Researcher: The target is a PaaX domain-containing protein from Natrialbaceae, possibly just one domain of it. Target sequence: MPEQLPPEVLDEPPATRLVYLAITGEVHDQDSLVDATGLSKRRIRDVANDLVDKRLINTYRNPDDQRRRIYYDPSEYNLIKAQQEYMSQL
The binder is a 70-residue minibinder, and this is its starting sequence: MKKKSAFASMSRKLIRKVLELAGSPSFFEEILKEAEEAAKKGGDDDTDDLSPEDAAAFKEMVKEVLEEEK

Predicted structure:
């Protein structure tokens, strides 16, 4: 299990680092990230988009509700495994 | 009036995960410090606010999780 944050995350604000850690080894949507972190939906959206832009996490649209994005750790999941994991967590 | 408390509603599962990955509670000290400075510096409506009472409650929750993980 990786014990260190990537260099690209170390210089980020603590909220960004927290969201990154929340996603590490897991698969989340916006609501589950709010529940885990206590951050606002707007903050989660901004932070998650930033992490995706830096290629630190990946995202896809929920095939059952394309308004909803799912975020996953690409070091632990590929797209297929992330979809399987997310559906099993519901 | 109830304002959303940043980090104070953080799940115990996430606290436990961060302690395991970071190896110490010092990460939470950094989070609290940055949130307090951002609230003062930004002054924006979108900053995550953290009152001294919420900060103290959060620290107690972290202590409880730390003791459970011993």
């Amino acid at each position: 299990m990786p014990e260190q944050l990537p260099p690209e995350v170390l210089d980020e604000p603590p909220a960004t680092r927290l969201v990154y850690l929340a996603i590490t080894g897991e698969v989340h949507d916006q609501d589950s990230l709010v529940d885990a972190t206590g951050l606002s939906k707007r903050r989660i959206r901004d932070v998650a988009n930033d992490l995706v832009d830096k290629r630190l996490i990946n995202t896809y649209r929920n095939p059952d509700d394309q308004r909803r994005r799912i975020y996953y750790d690409p070091s632990e999941y590929n797209l297929i495994k992330a979809q399987q994991e997310y559906m099993s967590q519901l | 009036m109830k304002k959303k408390s940043a980090f104070a509603s953080m799940s115990r599962k996430l606290i436990r995960k961060v302690l395991e990955l970071a190896g110490s509670p010092s990460f939470f000290e950094e989070i609290l410090k940055e949130a307090e400075e951002a609230a003062k510096k930004g002054g924006d409506d979108d900053t995550d606010d953290l009152s001294p009472e919420d900060a103290a409650a959060f620290k107690e929750m972290v202590k409880e999780v730390l003791e459970e993980e011993k």
Where on the target does it sit, and how far can I trust that picture?

Modeller: It sits on a surface built from two stretches of the target. One runs from Pro13 to Glu26 and offers a greasy strip, Leu18, Leu21 and Ala22, with Arg17 and Glu26 as charged neighbours. The other runs from Asp35 to Arg43 and offers Ala36, Thr37, Leu39, Ser40 and two arginines. The binder covers them with a loop near its start, its first two helices and an acidic loop in its forties. Everything here, structures and outcomes alike, is computed by a structure prediction model; no experiment has checked it.

Researcher: Start with p.Ile31Leu. The binder's Ile31, in its second helix, lies against the target's Pro14 and Leu18. Does this substitution sacrifice predicted binding strength?

Modeller: No, predicted strength improves, so Leu31 joins the parent sequence. Leu31 meets the same two target residues. Around it, the binder's Lys17 now reaches the target's Leu21, Phe27 reaches Pro14, and Glu34's side chain hydrogen-bonds to the backbone of Ala15. Leucine is the same size as isoleucine but branches differently, which may let the neighbours settle closer.

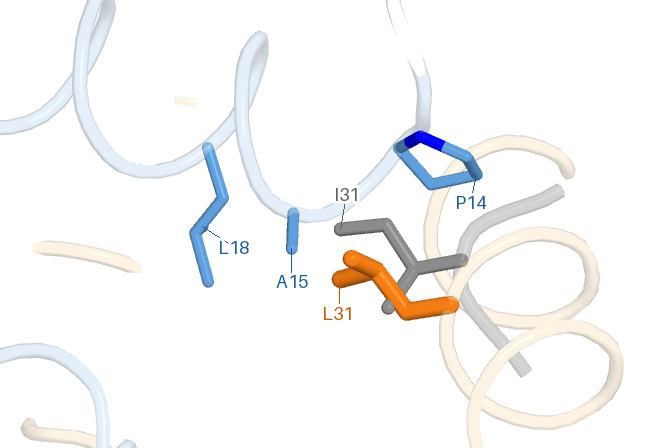
p.Ile31Leu beside the target's Pro14, Ala15 and Leu18, with the old side chain in gray, the new one in orange and the target's residues in blue. Throughout, dashed lines are the polar contacts of just the one model drawn; the text follows the consensus of the predictions, so the two can differ.

Researcher: Next, p.Ser11Phe/p.Leu14Ala/p.Phe27Ile. The binder's Ser11 pairs backbone to backbone with the target's Ala36. Leu14 fills a pocket of Leu18, Ala22, Ala36 and Thr37, and Phe27 covers Pro14, Arg17 and Leu18. Does this reduce predicted binding to the target?

Modeller: Yes, by a large margin, and the parent sequence stays as it is. The model can't settle on how this design docks, so its new contacts aren't worth reading. A bulky ring at 11 and a hollowed-out 14 are both plausible causes, but the three substitutions can't be separated here.

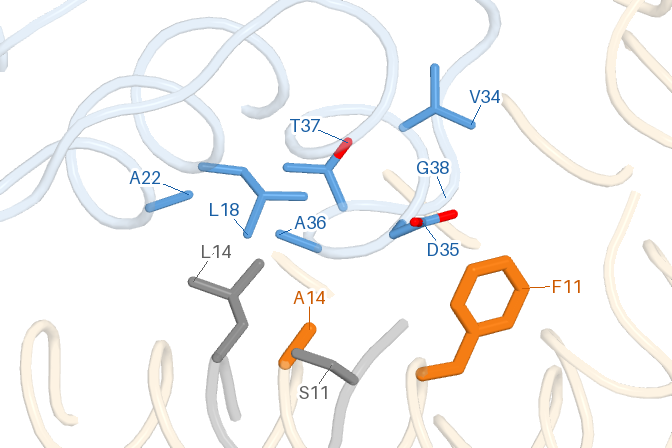
p.Ser11Phe and p.Leu14Ala near the target's Leu18, Ala22, Ala36 and Thr37.

Researcher: What happens to predicted binding if we go with p.Phe7Tyr/p.Lys59Arg? The binder's Phe7, in the early loop, rests on the target's Leu18 and Leu39. Lys59, in the third helix, has no lasting contact with the target.

Modeller: It improves, and both substitutions are carried forward. Tyr7 rests on the same two leucines, Arg59 still touches nothing on the target, and Lys17 loses its contact with the target's Leu21. The contacts don't explain the gain, and nothing shows which of the two substitutions brings it.

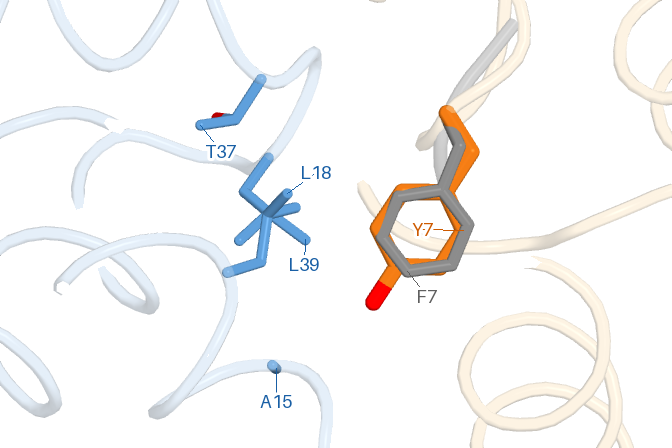
p.Phe7Tyr near the target's Leu18, Thr37 and Leu39.

Researcher: Now the acidic loop, with p.Asp45Glu. The binder's Asp45 forms a salt bridge with the target's Arg42. Does the swap make this a better binder, by prediction?

Modeller: No, it's predicted to be no different, so Asp45 stays. Glu45 keeps the negative charge but loses the salt bridge. That pairing probably adds little to the predicted binding in this parent sequence.

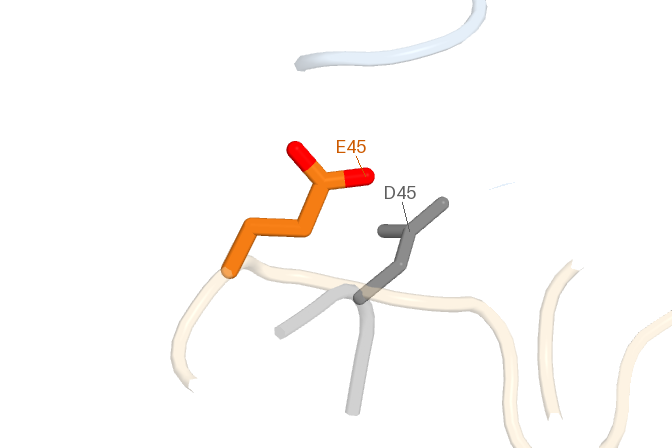
p.Asp45Glu, with the old binder laid onto the new pose and no target residue close enough to draw.

Researcher: In the same loop, the binder's Asp48 looks busier. It touches the target's Leu39, hydrogen-bonds to Ser40's side chain and backbone, and forms a salt bridge with Arg43. Is the p.Asp48Ser variant predicted to bind the target more strongly?

Modeller: No, it appears comparable, and the parent sequence is unchanged. Ser48 is shorter and uncharged, and it holds none of those contacts. The binder's Asp46 now hydrogen-bonds to the target's Ser40 instead, which may make up for the loss.

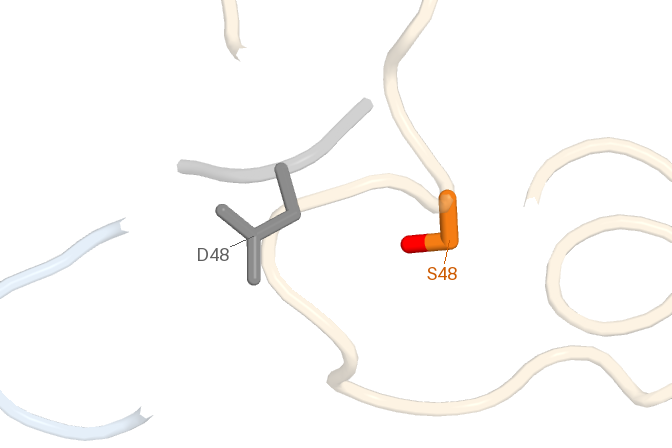
p.Asp48Ser, with the old binder laid onto the new pose and no target residue close enough to draw.

Researcher: I'm deciding whether to order the p.Tyr7Trp/p.Glu30Trp/p.Asp48Glu variant. In the parent sequence, Tyr7 rests on the target's Leu18 and Leu39, Glu30 touches Pro14 and forms a salt bridge with Arg17, and Asp48 has the Ser40 and Arg43 contacts you've just heard. Is it predicted to bind better or worse?

Modeller: Much worse, so none of it is kept. Trp7 and Glu48 hold no lasting contact, and Trp30 only grazes Pro14. Elsewhere, Met10 loses Thr37 and Glu34 loses its hydrogen bond to Ala15's backbone. Trp30 can't replace the charge that pairs with Arg17, which may be part of the problem, but the three changes come as a package.

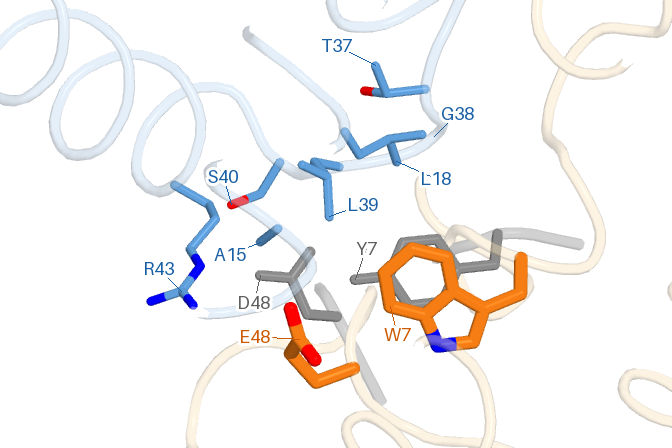
p.Tyr7Trp and p.Asp48Glu near the target's Leu18, Leu39, Ser40 and Arg43.

Researcher: Does p.Tyr7Trp/p.Leu14Met/p.Glu34Arg sacrifice predicted strength? Tyr7 and Leu14 have the greasy contacts already described, and Glu34 touches the target's Pro14 while its side chain hydrogen-bonds to Ala15's backbone.

Modeller: Yes, a great deal of it, and the parent sequence stands. Trp7 again holds nothing. Met14 keeps Leu18 and Ala22 and adds Leu21, but loses Ala36 and Thr37. Arg34 keeps only Pro14. Ser11's backbone bond to Ala36 goes too, and so do Phe27's contact with Pro14 and Leu31's with Leu18. A new touch from the binder's Ala6 to Gly38 doesn't offset that. Tryptophan's bulk may not suit position 7, though neither variant tests it alone.

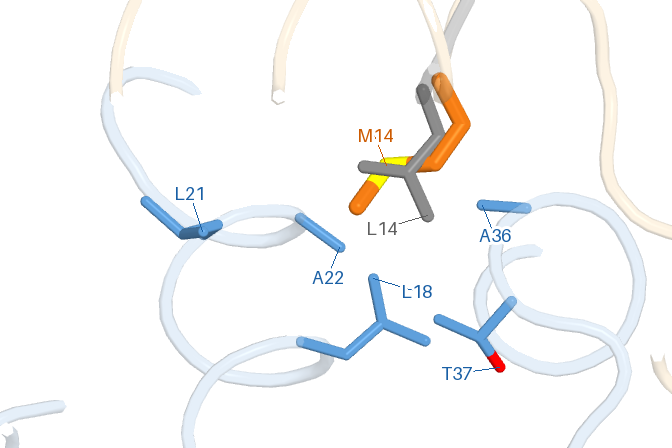
p.Leu14Met near the target's Leu18, Leu21, Ala22, Ala36 and Thr37.

Researcher: Does p.Tyr7Phe/p.Leu21Gln reduce predicted binding? This puts the original phenylalanine back at 7. The binder's Leu21, in the first helix, lies against the target's own Leu21 and Thr24.

Modeller: Yes, it's predicted to reduce it, so Tyr7 and Leu21 stay. Phe7 keeps Leu39 but loses Leu18. Gln21 still touches the target's Leu21 and its side chain gains a hydrogen bond to Gln4's backbone, but Thr24 is lost, both here and by Lys17. A polar side chain is probably a poor match for the target's leucine, though the two changes aren't separated.

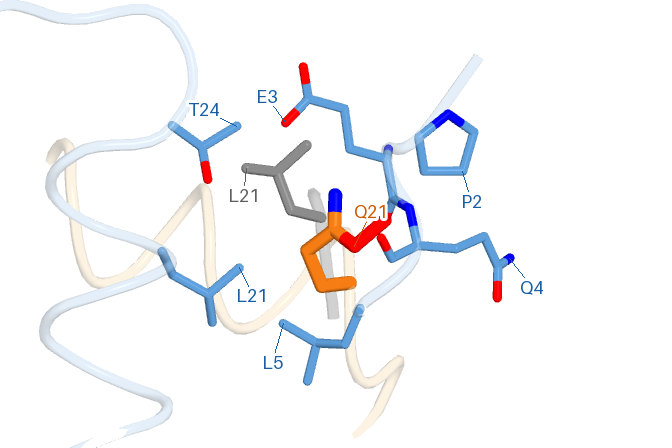
p.Leu21Gln near the target's Gln4, Leu21 and Thr24.

Researcher: What happens to predicted binding with p.Ser11Phe alone? Ser11 still has its backbone pairing with the target's Ala36.

Modeller: It gets far weaker, and Ser11 stays. Once more the model finds no docking arrangement it can commit to. Since this is the only change, the drop belongs to it. A large ring probably has no room where the two backbones run so close.

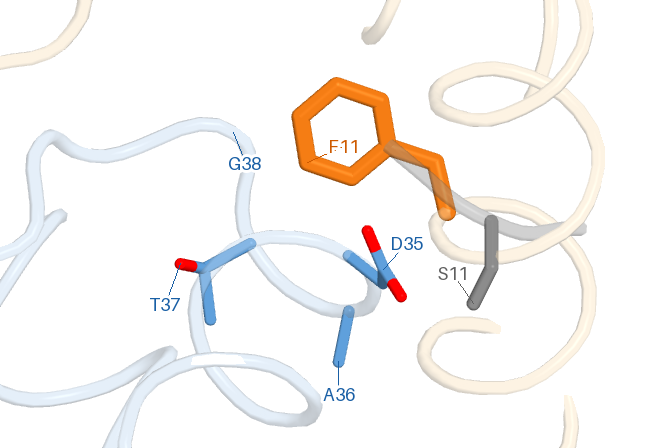
p.Ser11Phe near the target's Asp35, Ala36, Thr37 and Gly38.

Researcher: And p.Asp48Glu alone? Asp48 still has Leu39, Ser40 and Arg43. Does this make a better binder, by prediction?

Modeller: No, it's predicted to be no different, and Asp48 is kept. Glu48 only brushes Leu39 and Ser40, and its salt bridge with Arg43 is gone. As with serine here, predicted binding doesn't seem to hang on these contacts.

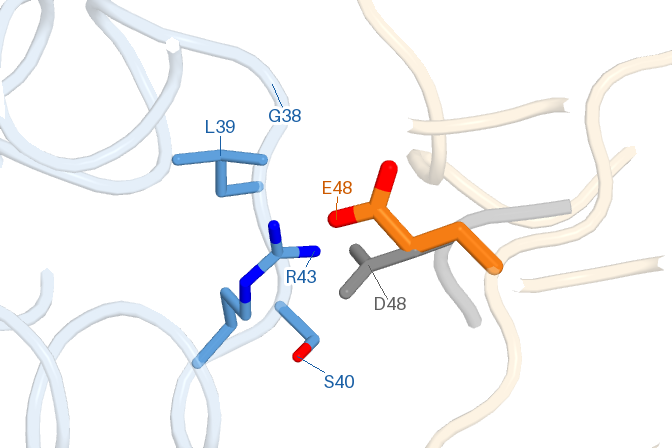
p.Asp48Glu near the target's Gly38, Leu39, Ser40 and Arg43.

Researcher: Is the p.Ser9Arg/p.Phe27Leu/p.Asp44Glu variant predicted to bind more strongly? Ser9, in the early loop, just grazes the target's Asp35 and Gly38. Phe27 covers Pro14, Arg17 and Leu18, and Asp44 forms a salt bridge with Arg42.

Modeller: Yes, it appears to bind more strongly, and all three substitutions enter the parent sequence. Arg9 now lies against Gly38, and its side chain hydrogen-bonds to that residue's backbone. Leu27 keeps all three of Phe27's contacts. Glu44 loses the salt bridge, Leu31 gains Ala15, and Glu34 loses its bond to Ala15's backbone. Arginine's longer, polar side chain may help at 9, but the credit can't be assigned.

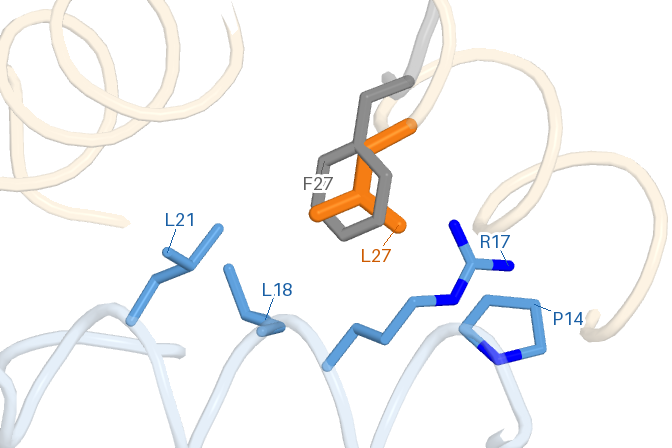
p.Phe27Leu near the target's Pro14, Arg17, Leu18 and Leu21.

Researcher: I'm weighing an order for p.Ala22Pro/p.Asp46Glu/p.Asp49Gly. Ala22, in the first helix, and Asp49, in the acidic loop, have no lasting target contact, while Asp46 hydrogen-bonds to the target's Ser40. Is it predicted to bind better or worse than the parent sequence?

Modeller: Worse, so it's dropped. Pro22 only skims the target's Pro2 and Gln4, while Glu46 and Gly49 hold nothing. The binder's Lys17 and Leu21 both lose Thr24, and Leu27 loses Leu18. There are gains, with Lys13 pairing with Glu26, Leu14 touching Leu21 and Leu21 touching Leu5, but they don't rescue it. Proline fits poorly inside a helix, which may disturb the first one, though the other two changes could contribute.

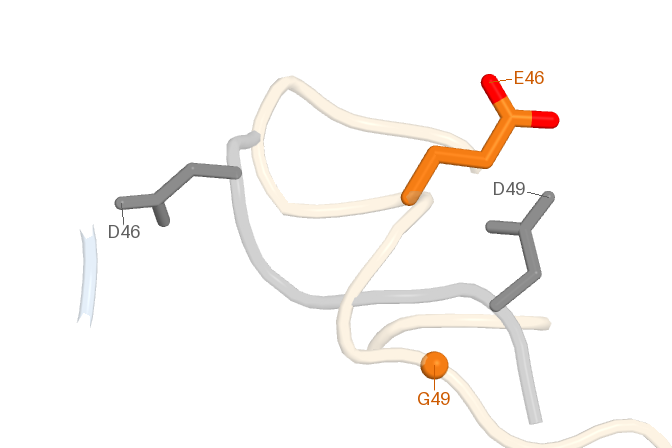
p.Asp46Glu and p.Asp49Gly, with the old binder laid onto the new pose and no target residue close enough to draw.

Researcher: Does p.Leu14Tyr sacrifice predicted strength? Leu14 still sits among the target's Leu18, Ala22, Ala36 and Thr37.

Modeller: Yes, heavily, and Leu14 remains. Tyr14 gains hydrogen bonds to the target's Glu26 and His28 and keeps Ala22 and Ala36, but it loses Leu18 and Thr37. Ser11's backbone bond to Ala36 disappears as well. A bigger, more polar side chain probably doesn't suit this greasy pocket, even with new hydrogen bonds.

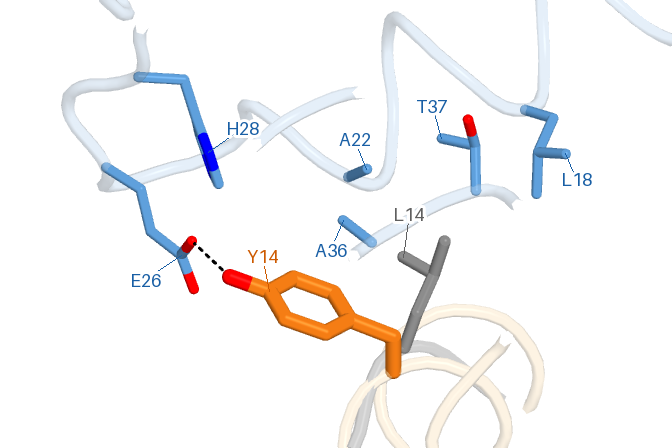
p.Leu14Tyr near the target's Leu18, Ala22, Glu26, His28, Ala36 and Thr37.

Researcher: Back to p.Asp45Glu, now in the updated parent sequence, where Asp45 has no lasting contact with the target. Does it reduce predicted binding?

Modeller: Yes, this time it does, so Asp45 stays. Glu45 touches nothing either, and no other contact changes. The contacts don't explain the drop, or why the same swap was neutral in the earlier parent sequence.

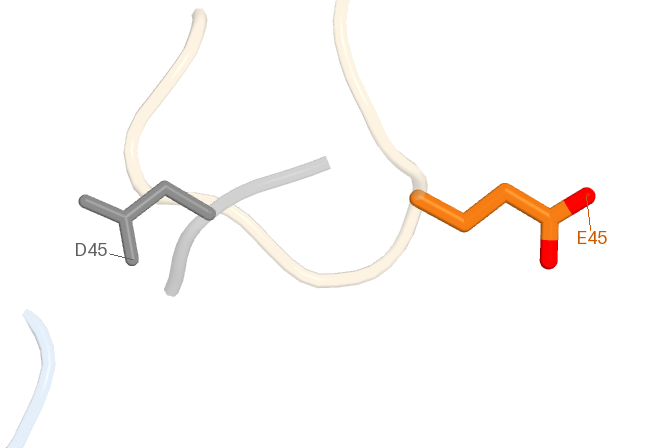
p.Asp45Glu in the updated parent sequence, with the old binder laid onto the new pose and no target residue close enough to draw.

Researcher: What happens to predicted binding with p.Tyr7Gln/p.Leu14Ile/p.Ala22Asn? Tyr7 rests on the target's Leu18 and Leu39, Leu14 fills its four-residue pocket, and Ala22 has no lasting contact.

Modeller: It gets much weaker, and nothing is carried over. Gln7 holds no contact, Ile14 keeps only Ala36, and Asn22 just grazes Leu5 and Leu21. Ser11's backbone bond to Ala36 is lost again. Polar glutamine is probably a poor partner for two leucines, but this design can't separate that from the other changes.

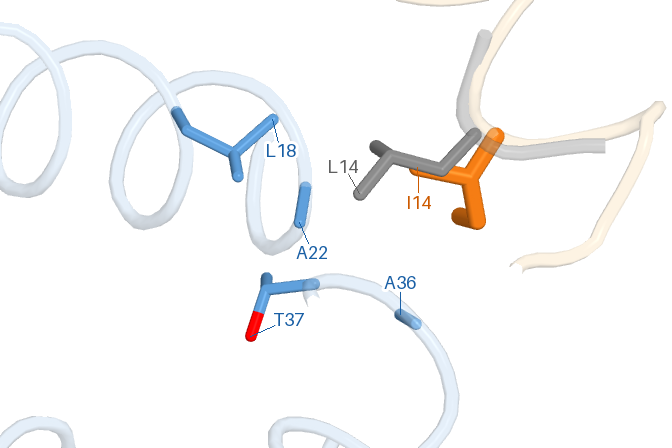
p.Leu14Ile near the target's Leu18, Ala22, Ala36 and Thr37.

Researcher: Does p.Ala38Leu/p.Lys63Arg make a better binder, by prediction? Neither Ala38, in the second helix, nor Lys63, in the third, has a lasting contact with the target.

Modeller: No, it's predicted to be about the same, so the parent sequence doesn't change. Leu38 only brushes Arg43, and Arg63 touches nothing. Glu34 regains its side-chain bond to Ala15's backbone, with no visible benefit. Both sites probably lie too far out to matter much.

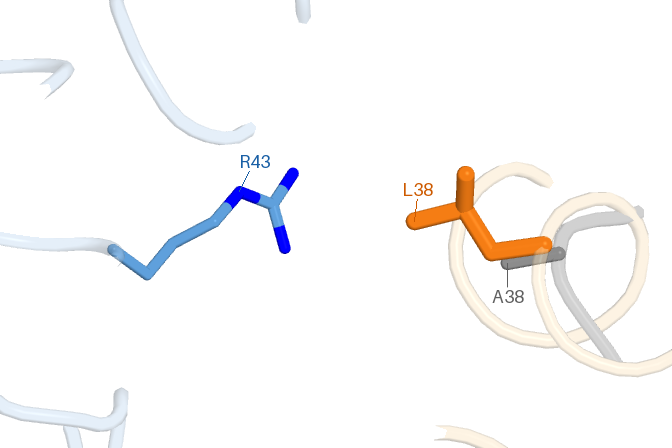
p.Ala38Leu near the target's Arg43.

Researcher: Is p.Arg9Val/p.Lys17Arg/p.Glu34Val predicted to bind more strongly? Arg9 holds Gly38. Lys17's side chain hydrogen-bonds to the backbones of Leu21, Ala22 and Thr24 and forms a salt bridge with Glu26. Glu34 touches Pro14 and pairs with Arg43.

Modeller: No, it appears to bind far more weakly, and all three original residues stay. The model can't place this design reliably, so there are no new contacts to interpret. Valine at 9 and 34 removes two charged side chains that were in use, which may matter, but no single change can be blamed.

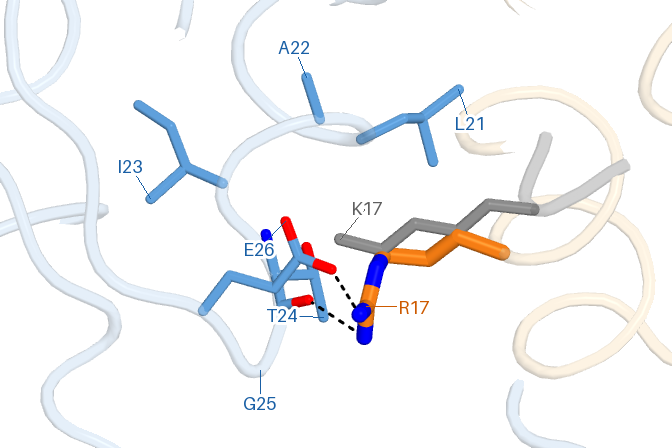
p.Lys17Arg near the target's Leu21, Ala22, Thr24 and Glu26.

Researcher: I'm also considering ordering p.Met1Ser/p.Leu32Ile/p.Glu69Met. None of the three original residues has a lasting contact with the target. Better or worse than the parent sequence, by prediction?

Modeller: Better, and all three are adopted. None of the new residues touches the target. The one change at the interface is that the binder's Asp48 now forms a salt bridge with Arg43. Asp48's contacts looked dispensable earlier, so that alone is a weak explanation, and the cause stays open.

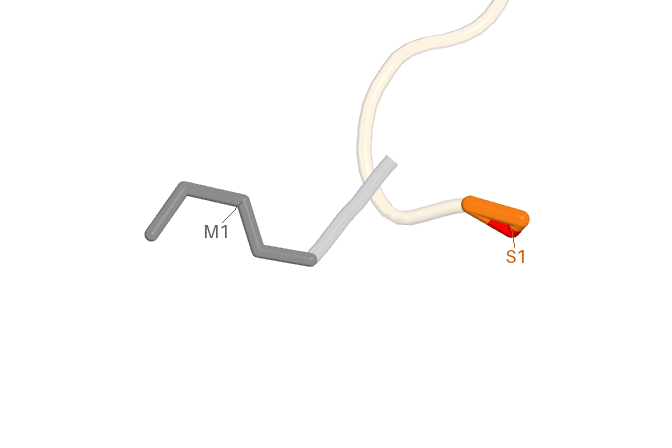
p.Met1Ser, with the old binder laid onto the new pose and no target residue close enough to draw.

Researcher: So which design is the overall best?

Modeller: That one. It carries p.Met1Ser/p.Phe7Tyr/p.Ser9Arg/p.Phe27Leu/p.Ile31Leu/p.Leu32Ile/p.Asp44Glu/p.Lys59Arg/p.Glu69Met, and it's predicted to bind far more strongly than the starting design. Final sequence: SKKKSAYARMSRKLIRKVLELAGSPSLFEELIKEAEEAAKKGGEDDTDDLSPEDAAAFREMVKEVLEEMK

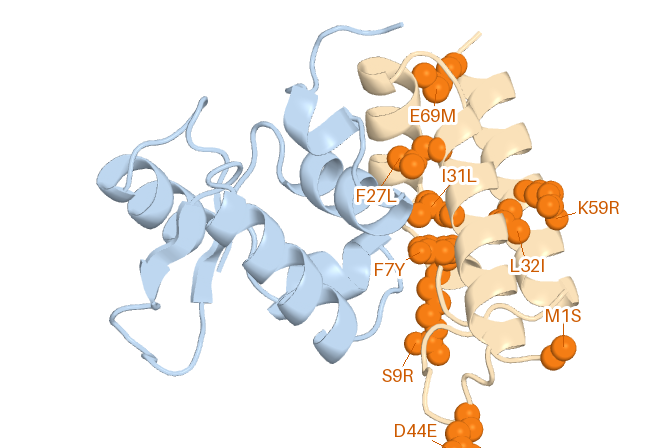
The whole final complex, with the target in pale blue, the binder in pale orange and the side chains that differ from the start as orange spheres.

Researcher: What does this target want from a binder, then?

Modeller: The predictions favor a greasy core with charged residues around it. Leucine at 14 is central. Tyrosine alone there is predicted to cost a lot, and alanine, methionine and isoleucine all appear in designs that fall far behind, though never alone. Leucine also serves at 21, 27 and 31, with the clearest support at 31, where it beats isoleucine on its own.

Researcher: And the early loop?

Modeller: Keep position 11 small, because phenylalanine alone is enough to spoil the predicted docking. Position 7 favors a tyrosine or phenylalanine ring against the target's Leu18 and Leu39. Tryptophan and glutamine lose that contact, though always alongside other changes. Arginine at 9 looks useful against Gly38, but it's never isolated.

Researcher: Which charges matter?

Modeller: Lys17 faces Glu26, Glu30 faces Arg17 and Glu34 faces Arg43. Designs that replace them do badly, always in combination, so keeping them is the cautious choice. Asp48 also meets Arg43, yet serine or glutamate alone there makes no predicted difference. Leave Asp45 as it is, since glutamate is neutral once and harmful once. It also seems wise to avoid proline in the first helix, and not to count a new hydrogen bond as a gain if it costs greasy contact.